Designing a minibinder against an actinomycete bS18 acetyltransferase

The target was the [ribosomal protein bS18]-alanine N-acetyltransferase from Actinomycetes, or possibly one domain of it. Its binding site spanned a helix, several strands and neighboring loops, mixing acidic side chains with exposed hydrophobic ones and an arginine-bearing edge.

Target sequence: MRTLSDFDAPRCAELETQLFPGDDPWPTEAFREAFNQAHTIYIGEDDPETGTLIGYAGIAAMGPADAPEFEIHTIGVDPAYQRRGIGRRLMAELLRIADHYGAPIFLEVRTDNEPAITLYENLGFQRLGVRRNYYQPSGADAYTMKREAKPQP

Starting binder, a helical design of 73 residues: GLEELSFDELFRIIRRQIKNKLGGAWYSFIFRFKRYFRRRGLSLETALRKAAEDMGSEKVERFIEEFIRENNV

The two are predicted to dock like this:
């Protein structure tokens, strides 16, 4: 697991296009912008044999400095490498970051993405509601999900 | 004004008018805007401003202020 940089943006965009057709997948310039924003962290996992990036995820801090909230900007796993625990490892790292700040974390997920919803619920996310026509141009609905802040010791 | 529209109609207008001006920054902006507007229920004007402020870019803030003025938000 490593922090991503501008050199990773084209590969992230390639994966985004494969994973999210119809939901306005992030282009290269979106990843470059995001990698250079304050209060964001983007991580990824490489194939240990080829060195190719095979999974990526990003989290951003929001709200006032004394009560931050986090949200997941995107998360994706190379289709050829799915079901190998990569998504869970990426999420675990994002959750560790939010827990360090004692902050809640939010995401949106398509209502038809049962594997992702199951993963997120197993990680402590709860559904807050349905956002109709959240994704464009597809028109797909999303669940907004929240994982509550852990109590600070 | 824009605040009378359904979210779908509002989103289409915002996307059409702002996305090209923001380029790659659009994707980070829209996540923040949806959080403030849909999650926290802030007014349209406040959600737009807070989303732009959180990005820390004077250029983005200027575009959003222009959008607010031009659309009588």
């Amino acid at each position: 697991m490593r922090t991503l940089s501008d050199f990773d943006a084209p590969r992230c965009a390639e994966l985004e296009t494969q994973l999210f057709p119809g939901d306005d997948p992030w282009p290269t310039e979106a990843f470059r912008e995001a990698f250079n924003q304050a209060h964001t962290i983007y991580i990824g996992e490489d194939d240990p044999e080829t060195g190719t990036l095979i999974g990526y995820a990003g989290i951003a801090a929001m709200g006032p400095a004394d009560a931050p909230e986090f949200e997941i900007h995107t998360i994706g796993v190379d289709p050829a490498y799915q079901r190998r625990g990569i998504g869970r490892r990426l999420m675990a790292e994002l959750l560790r970051i939010a827990d360090h700040y004692g902050a809640p974390i939010f995401l949106e997920v398509r209502t038809d993405n049962e594997p992702a919803i199951t993963l997120y619920e197993n990680l402590g996310f709860q559904r807050l509601g349905v956002r109709r026509n959240y994704y464009q141009p597809s028109g797909a609905d999303a669940y907004t999900m929240k994982r509550e802040a852990k109590p600070q010791p | 004004g824009l605040e009378e529209l359904s979210f779908d109609e509002l989103f289409r207008i915002i996307r059409r008018q702002i996305k090209n001006k923001l380029g790659g920054a659009w994707y980070s902006f829209i996540f923040r805007f949806k959080r403030y507007f849909r999650r926290r229920g802030l007014s349209l004007e406040t959600a737009l401003r807070k989303a732009a402020e959180d990005m820390g870019s004077e250029k983005v803030e200027r575009f959003i202020e222009e959008f607010i003025r031009e659309n009588n938000v």

All structures and outcomes here were computed rather than measured. Each trial mutated the binder and was compared with the parent sequence, meaning the best design up to that point.

1. Bearing the lysine 19 to arginine mutation, the binder was predicted to bind less strongly. Lys19, on its first helix, had formed a salt bridge with target Asp24. Arginine kept the charge, yet the complex could not be modelled reliably, so the contacts offered no explanation. Lysine stayed.

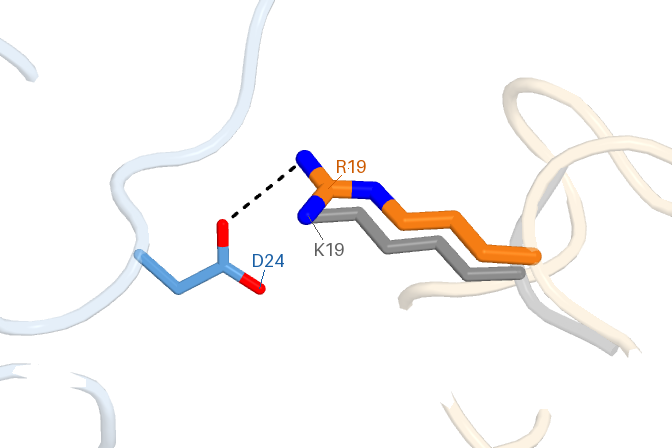
Lysine 19 to arginine beside target Asp24, with the old side chain in gray, the new one in orange and the target in blue. These views use one predicted model apiece and draw its polar contacts as dashes; the text goes by what most predictions agree on, which may be fewer bonds.

2. In the computational screen, arginine 38 to lysine was predicted to leave binding about the same. Binder Arg38, on the second helix, lay against target Arg131, putting two positive charges together. Lysine rested on the same residue and presumably did little to relieve the mismatch. It was not kept.

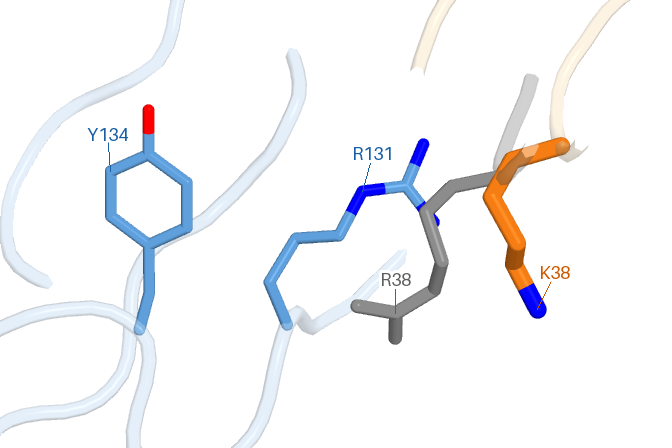
Arginine 38 to lysine, with target Arg131 and Tyr134.

3. A variant combining tyrosine 27 to isoleucine, phenylalanine 31 to leucine and arginine 40 to lysine was compared with the parent sequence, and its predicted binding was far worse. Binder Tyr27 had hydrogen-bonded to target Asp24 while nestling against Trp26, Pro27 and Ala30. Binder Phe31 had touched target Trp26 and His73, and binder Arg40 had paired with target Glu69. The discarded variant had no dependable placement. Losing two aromatic rings was a plausible cause, though no mutation was tested alone.

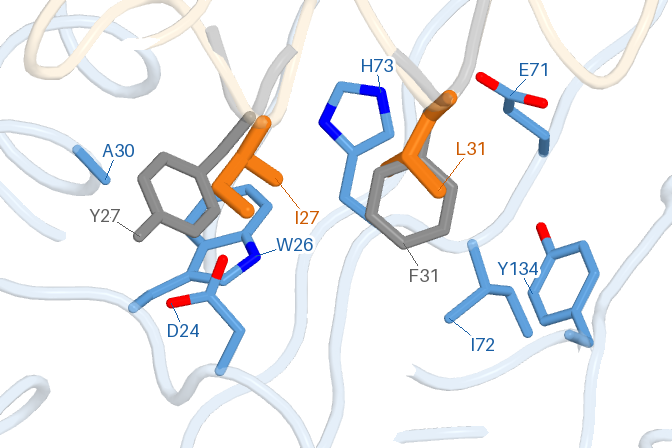
Tyrosine 27 to isoleucine and phenylalanine 31 to leucine, overlaid on the parent's pose near target Asp24, Trp26 and His73.

4. In the modelled complex, arginine 15 to asparagine, lysine 19 to histidine and phenylalanine 31 to aspartate were together roughly affinity-neutral. Both salt bridges to target Asp24 disappeared, and binder Asp31 only grazed target His73. This suggested that those bridges and the Phe31 ring were dispensable here, although compensation among the mutations remained possible. The parent sequence stood.

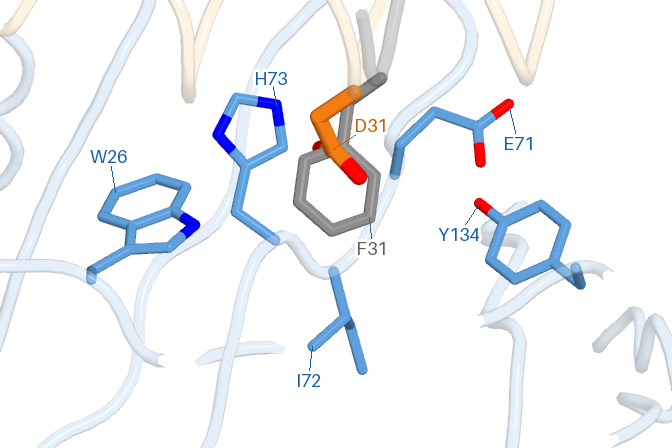
Phenylalanine 31 to aspartate, with target Trp26, Glu71 and His73.

5. With tyrosine 27 to histidine, lysine 34 to tyrosine and arginine 38 to tyrosine, the binder was predicted to bind far less strongly. No reliable complex emerged, and the set was dropped. Binder Lys34 had leaned on target Tyr134 and hydrogen-bonded to its backbone, so its loss may have mattered. Histidine at 27 may also have been too short to reproduce tyrosine's packing and its bond to target Asp24.

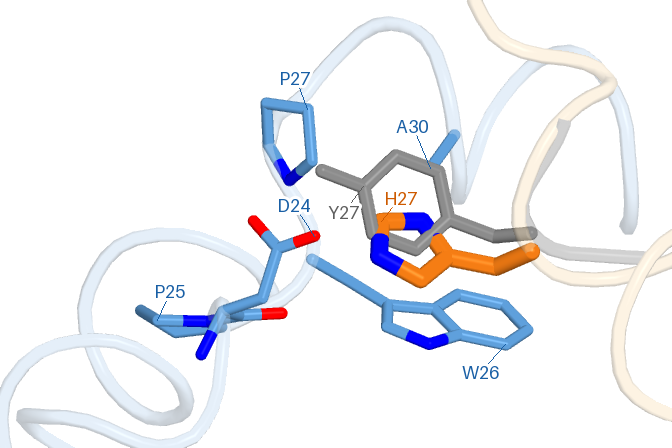
Tyrosine 27 to histidine, overlaid on the parent's pose near target Asp24, Trp26, Pro27 and Ala30.

6. Glycine 24 to asparagine, tyrosine 27 to methionine and arginine 32 to leucine were together predicted to weaken binding greatly. Binder Gly24 had skimmed the target helix, while binder Arg32 had hydrogen-bonded to target Gln37 and lain against Met62. This variant also lacked a trustworthy placement and was set aside. Three large losses now shared the removal of binder Tyr27, implicating it as an anchor without isolating its effect.

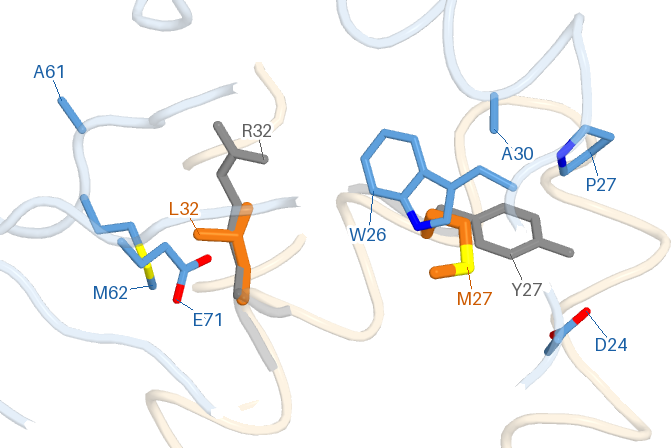
Tyrosine 27 to methionine and arginine 32 to leucine, overlaid on the parent's pose near target Asp24, Trp26 and Met62.

7. The methionine 55 to glycine variant was judged worse than the parent sequence in computed binding. Met55, on the binder's third helix, had only brushed target Gln37, yet without it the binding mode became uncertain. Glycine lacks a side chain and favors helices poorly, so it may have loosened the binder's own fold. Methionine stayed.

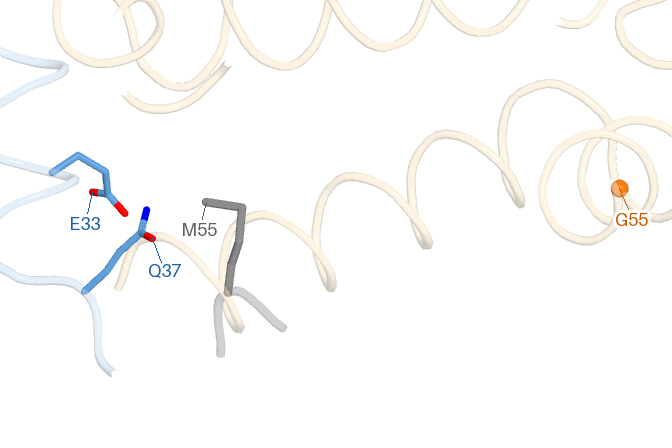
Methionine 55 to glycine, overlaid on the parent's pose near target Glu33 and Gln37.

8. Arginine 35 to tyrosine was a strongly affinity-enhancing change in the model, and it entered the parent sequence. Binder Arg35 had contacted target Met62 and Phe106 and formed a salt bridge with Glu71. Tyrosine instead lay over Met62 and Gly63, and the binder shifted. Binder Phe7 reached target Arg131, binder Arg15 met target Gln136, and binder Arg32 bonded to the backbone of target Ala38. Hydrogen bonds from binder Ser28 and Arg32 to target Gln37 were lost, as was binder Lys34's packing on target Tyr134. An uncharged residue at 35 may have allowed a better overall seating.

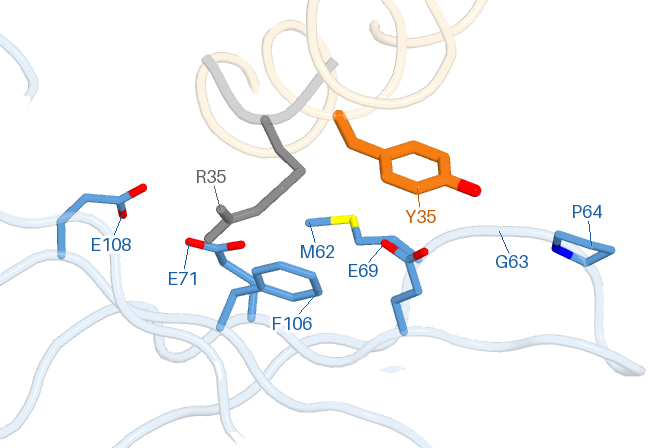
Arginine 35 to tyrosine, with target Met62, Gly63, Glu71 and Phe106.

9. Carrying glycine 24 to tyrosine, the binder was expected to bind less strongly. Glycine had made only glancing contact with target Glu29, Ala30 and Glu33, whereas the ring pressed against Pro27 and Glu29. Added contact did not explain the loss, though the bulk may have hindered a close approach. Glycine was retained.

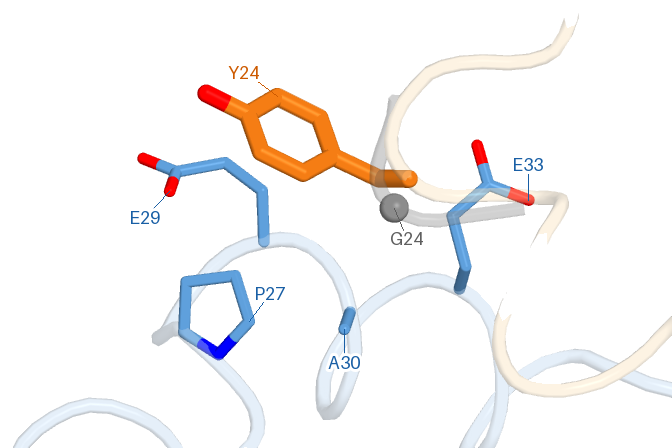
Glycine 24 to tyrosine, with target Pro27, Glu29, Ala30 and Glu33.

10. Methionine 55 to leucine was predicted to leave binding essentially unchanged. In the shifted pose, binder Met55 rested on target Gln37 and made a backbone hydrogen bond to it. Leucine scarcely reached Gln37, and binder Arg32 lost its bond to target Ala38. A helix-friendly hydrophobic residue seemed sufficient, consistent with the glycine result. Leucine was not adopted.

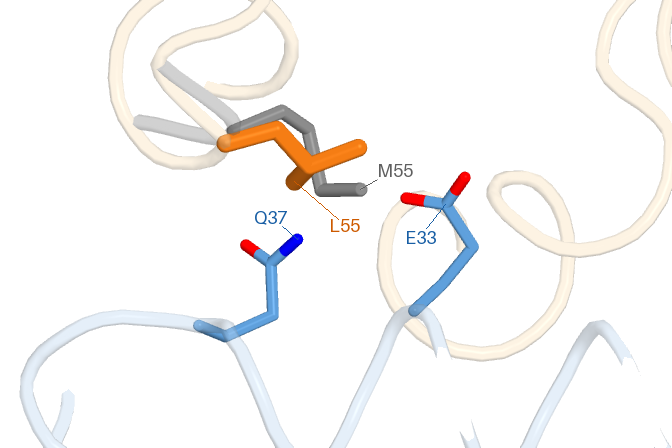
Methionine 55 to leucine, with target Glu33 and Gln37.

11. The variant with phenylalanine 11 to lysine, serine 28 to valine and arginine 32 to lysine was judged better in predicted binding and became the parent sequence. Binder Lys11 hydrogen-bonded to the backbone of target Tyr134, which phenylalanine had hardly reached. Binder Val28 fitted against target Glu33, Ala34 and Gln37, where serine had made little contact. Binder Lys32 bonded to target Gln37, giving up arginine's contacts with Ala38, Ala61 and Met62. Elsewhere, binder Asp8 and Lys34 gained salt bridges to target Arg131 and Glu71, respectively, while binder Phe7 and Arg15 lost packing. The credit could not be divided among the three mutations.

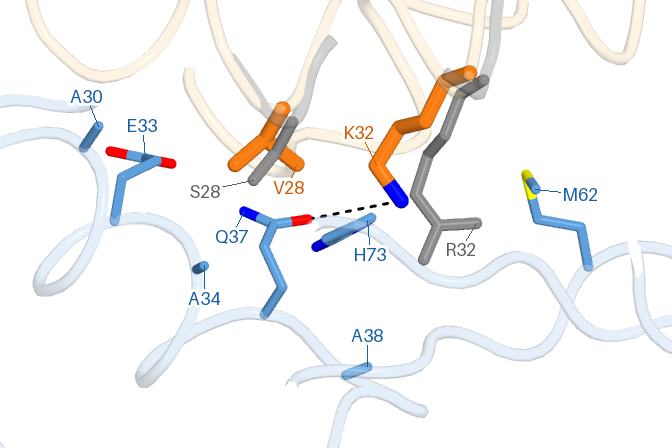
Arginine 32 to lysine and serine 28 to valine, with target Glu33, Ala34, Gln37 and Met62.

12. For the modelled complex, tyrosine 35 to asparagine was about affinity-neutral. Asparagine kept contact with target Met62 and hydrogen-bonded to Glu69, which lost its salt bridge to binder Arg39. Binder Tyr36 took over the contact with target Gly63. The ring thus appeared optional, and trial 8 may have owed more to removing arginine. Tyrosine stayed.

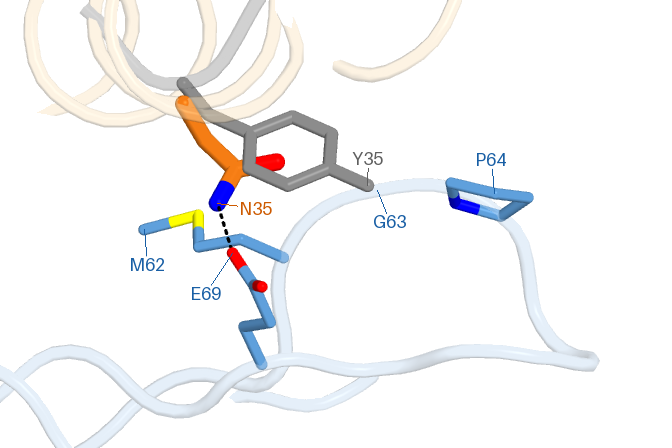
Tyrosine 35 to asparagine, with target Met62, Gly63 and Glu69.

13. Bearing arginine 38 to glutamate, the binder was predicted to bind more strongly, and the mutation was carried forward. The like-charge encounter with target Arg131 became a salt bridge. Reversing the charge probably achieved what lysine could not in trial 2, even though binder Lys34 now sat near that same target arginine.

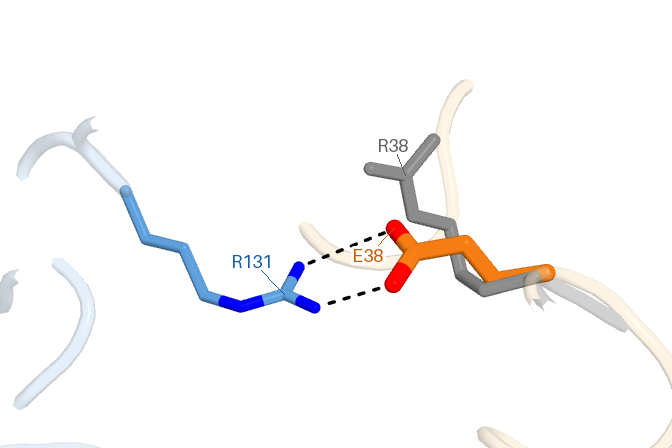
Arginine 38 to glutamate, with target Arg131.

14. In the screen, lysine 19 to tyrosine was predicted to make little difference to binding. The salt bridge to target Asp24 vanished, and tyrosine found no lasting partner, while binder Arg12 gained a bond to the backbone of target Asn133. As in trial 4, the bridge looked expendable. The parent sequence was kept.

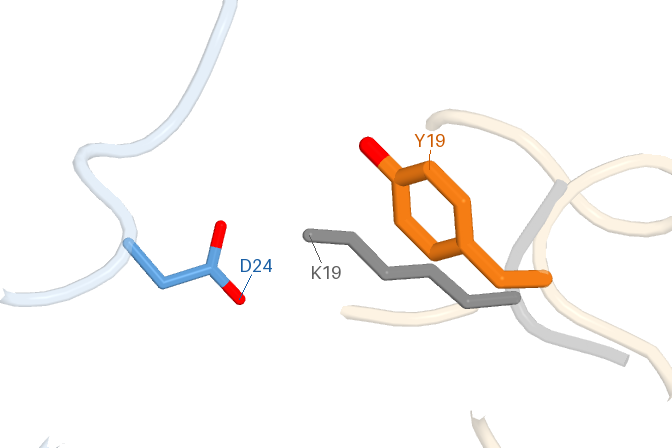
Lysine 19 to tyrosine, with target Asp24.

15. Set against the parent sequence, alanine 25 to arginine was judged equivalent in computed binding. Arginine preserved alanine's packing on target Glu33 and added a salt bridge to it. The cost of desolvating and ordering a long side chain may have cancelled the benefit. Alanine remained.

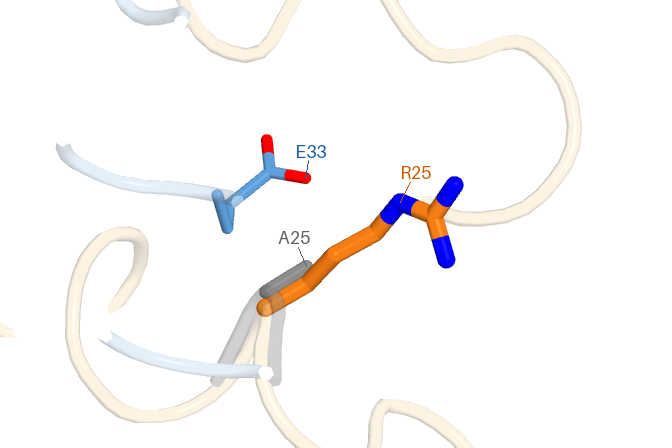
Alanine 25 to arginine, with target Glu33.

16. Phenylalanine 7 to aspartate, alanine 25 to lysine and glutamate 38 to glutamine were together affinity-reducing in the model and were not kept. Binder Lys25 paired with target Glu33, and binder Asp7 lost phenylalanine's faint touch on target Arg131. That arginine also lost its salt bridges to binder positions 8 and 38 and now had binder Lys11 nearby. Poorer charge pairing there was a likely cause, in line with trial 13, but was not isolated.

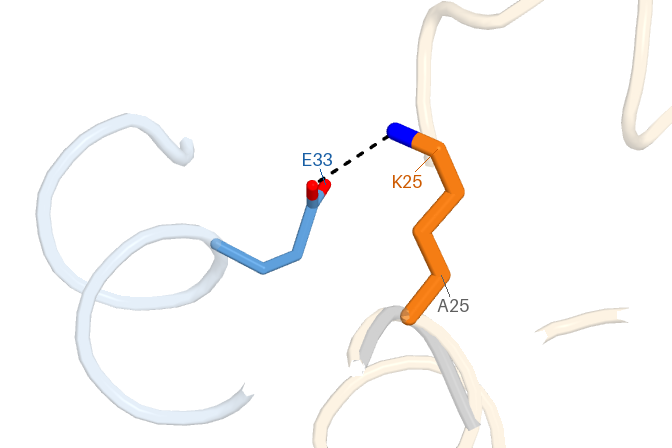
Alanine 25 to lysine, with target Glu33.

The best design came from trial 13 and was predicted to bind far better than the start. Its mutations had introduced Lys11, Val28, Lys32, Tyr35 and Glu38.

Final binder: GLEELSFDELKRIIRRQIKNKLGGAWYVFIFKFKYYFERRGLSLETALRKAAEDMGSEKVERFIEEFIRENNV

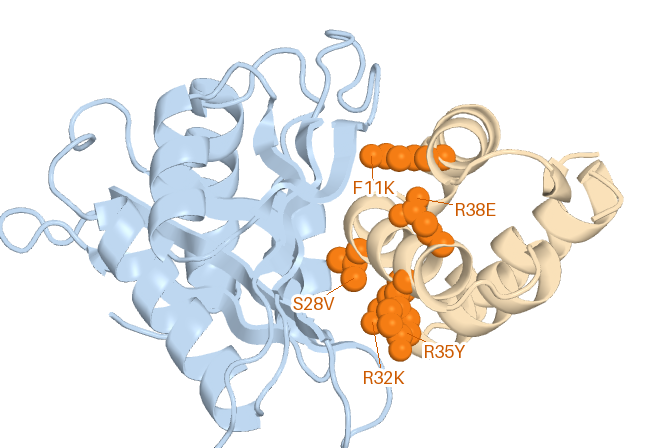
The whole final complex, with the target in pale blue, the binder in pale orange and side chains that differ from the start as orange spheres.

The predictions favored an interface carried mainly by the binder's second helix. They supported tyrosine at 27 against the target's Asp24 to Ala30 stretch, an uncharged residue such as tyrosine or asparagine at 35 over target Met62, and glutamate at 38 facing target Arg131. Binder Val28 and Lys32 near target Gln37 were favored as a set with Lys11. In the final model, binder Lys34 and Arg39 also met the acidic patch of target Glu69, Glu71 and Glu108, though neither was tested alone.

On the binder, the predictions argued against replacing Tyr27, and against tyrosine at 24, glycine at 55, arginine at 19 or 35, and positive charge at 38. Salt bridges to target Asp24 and Glu33 appeared to add little, whereas matching the charge of target Arg131 improved predicted binding.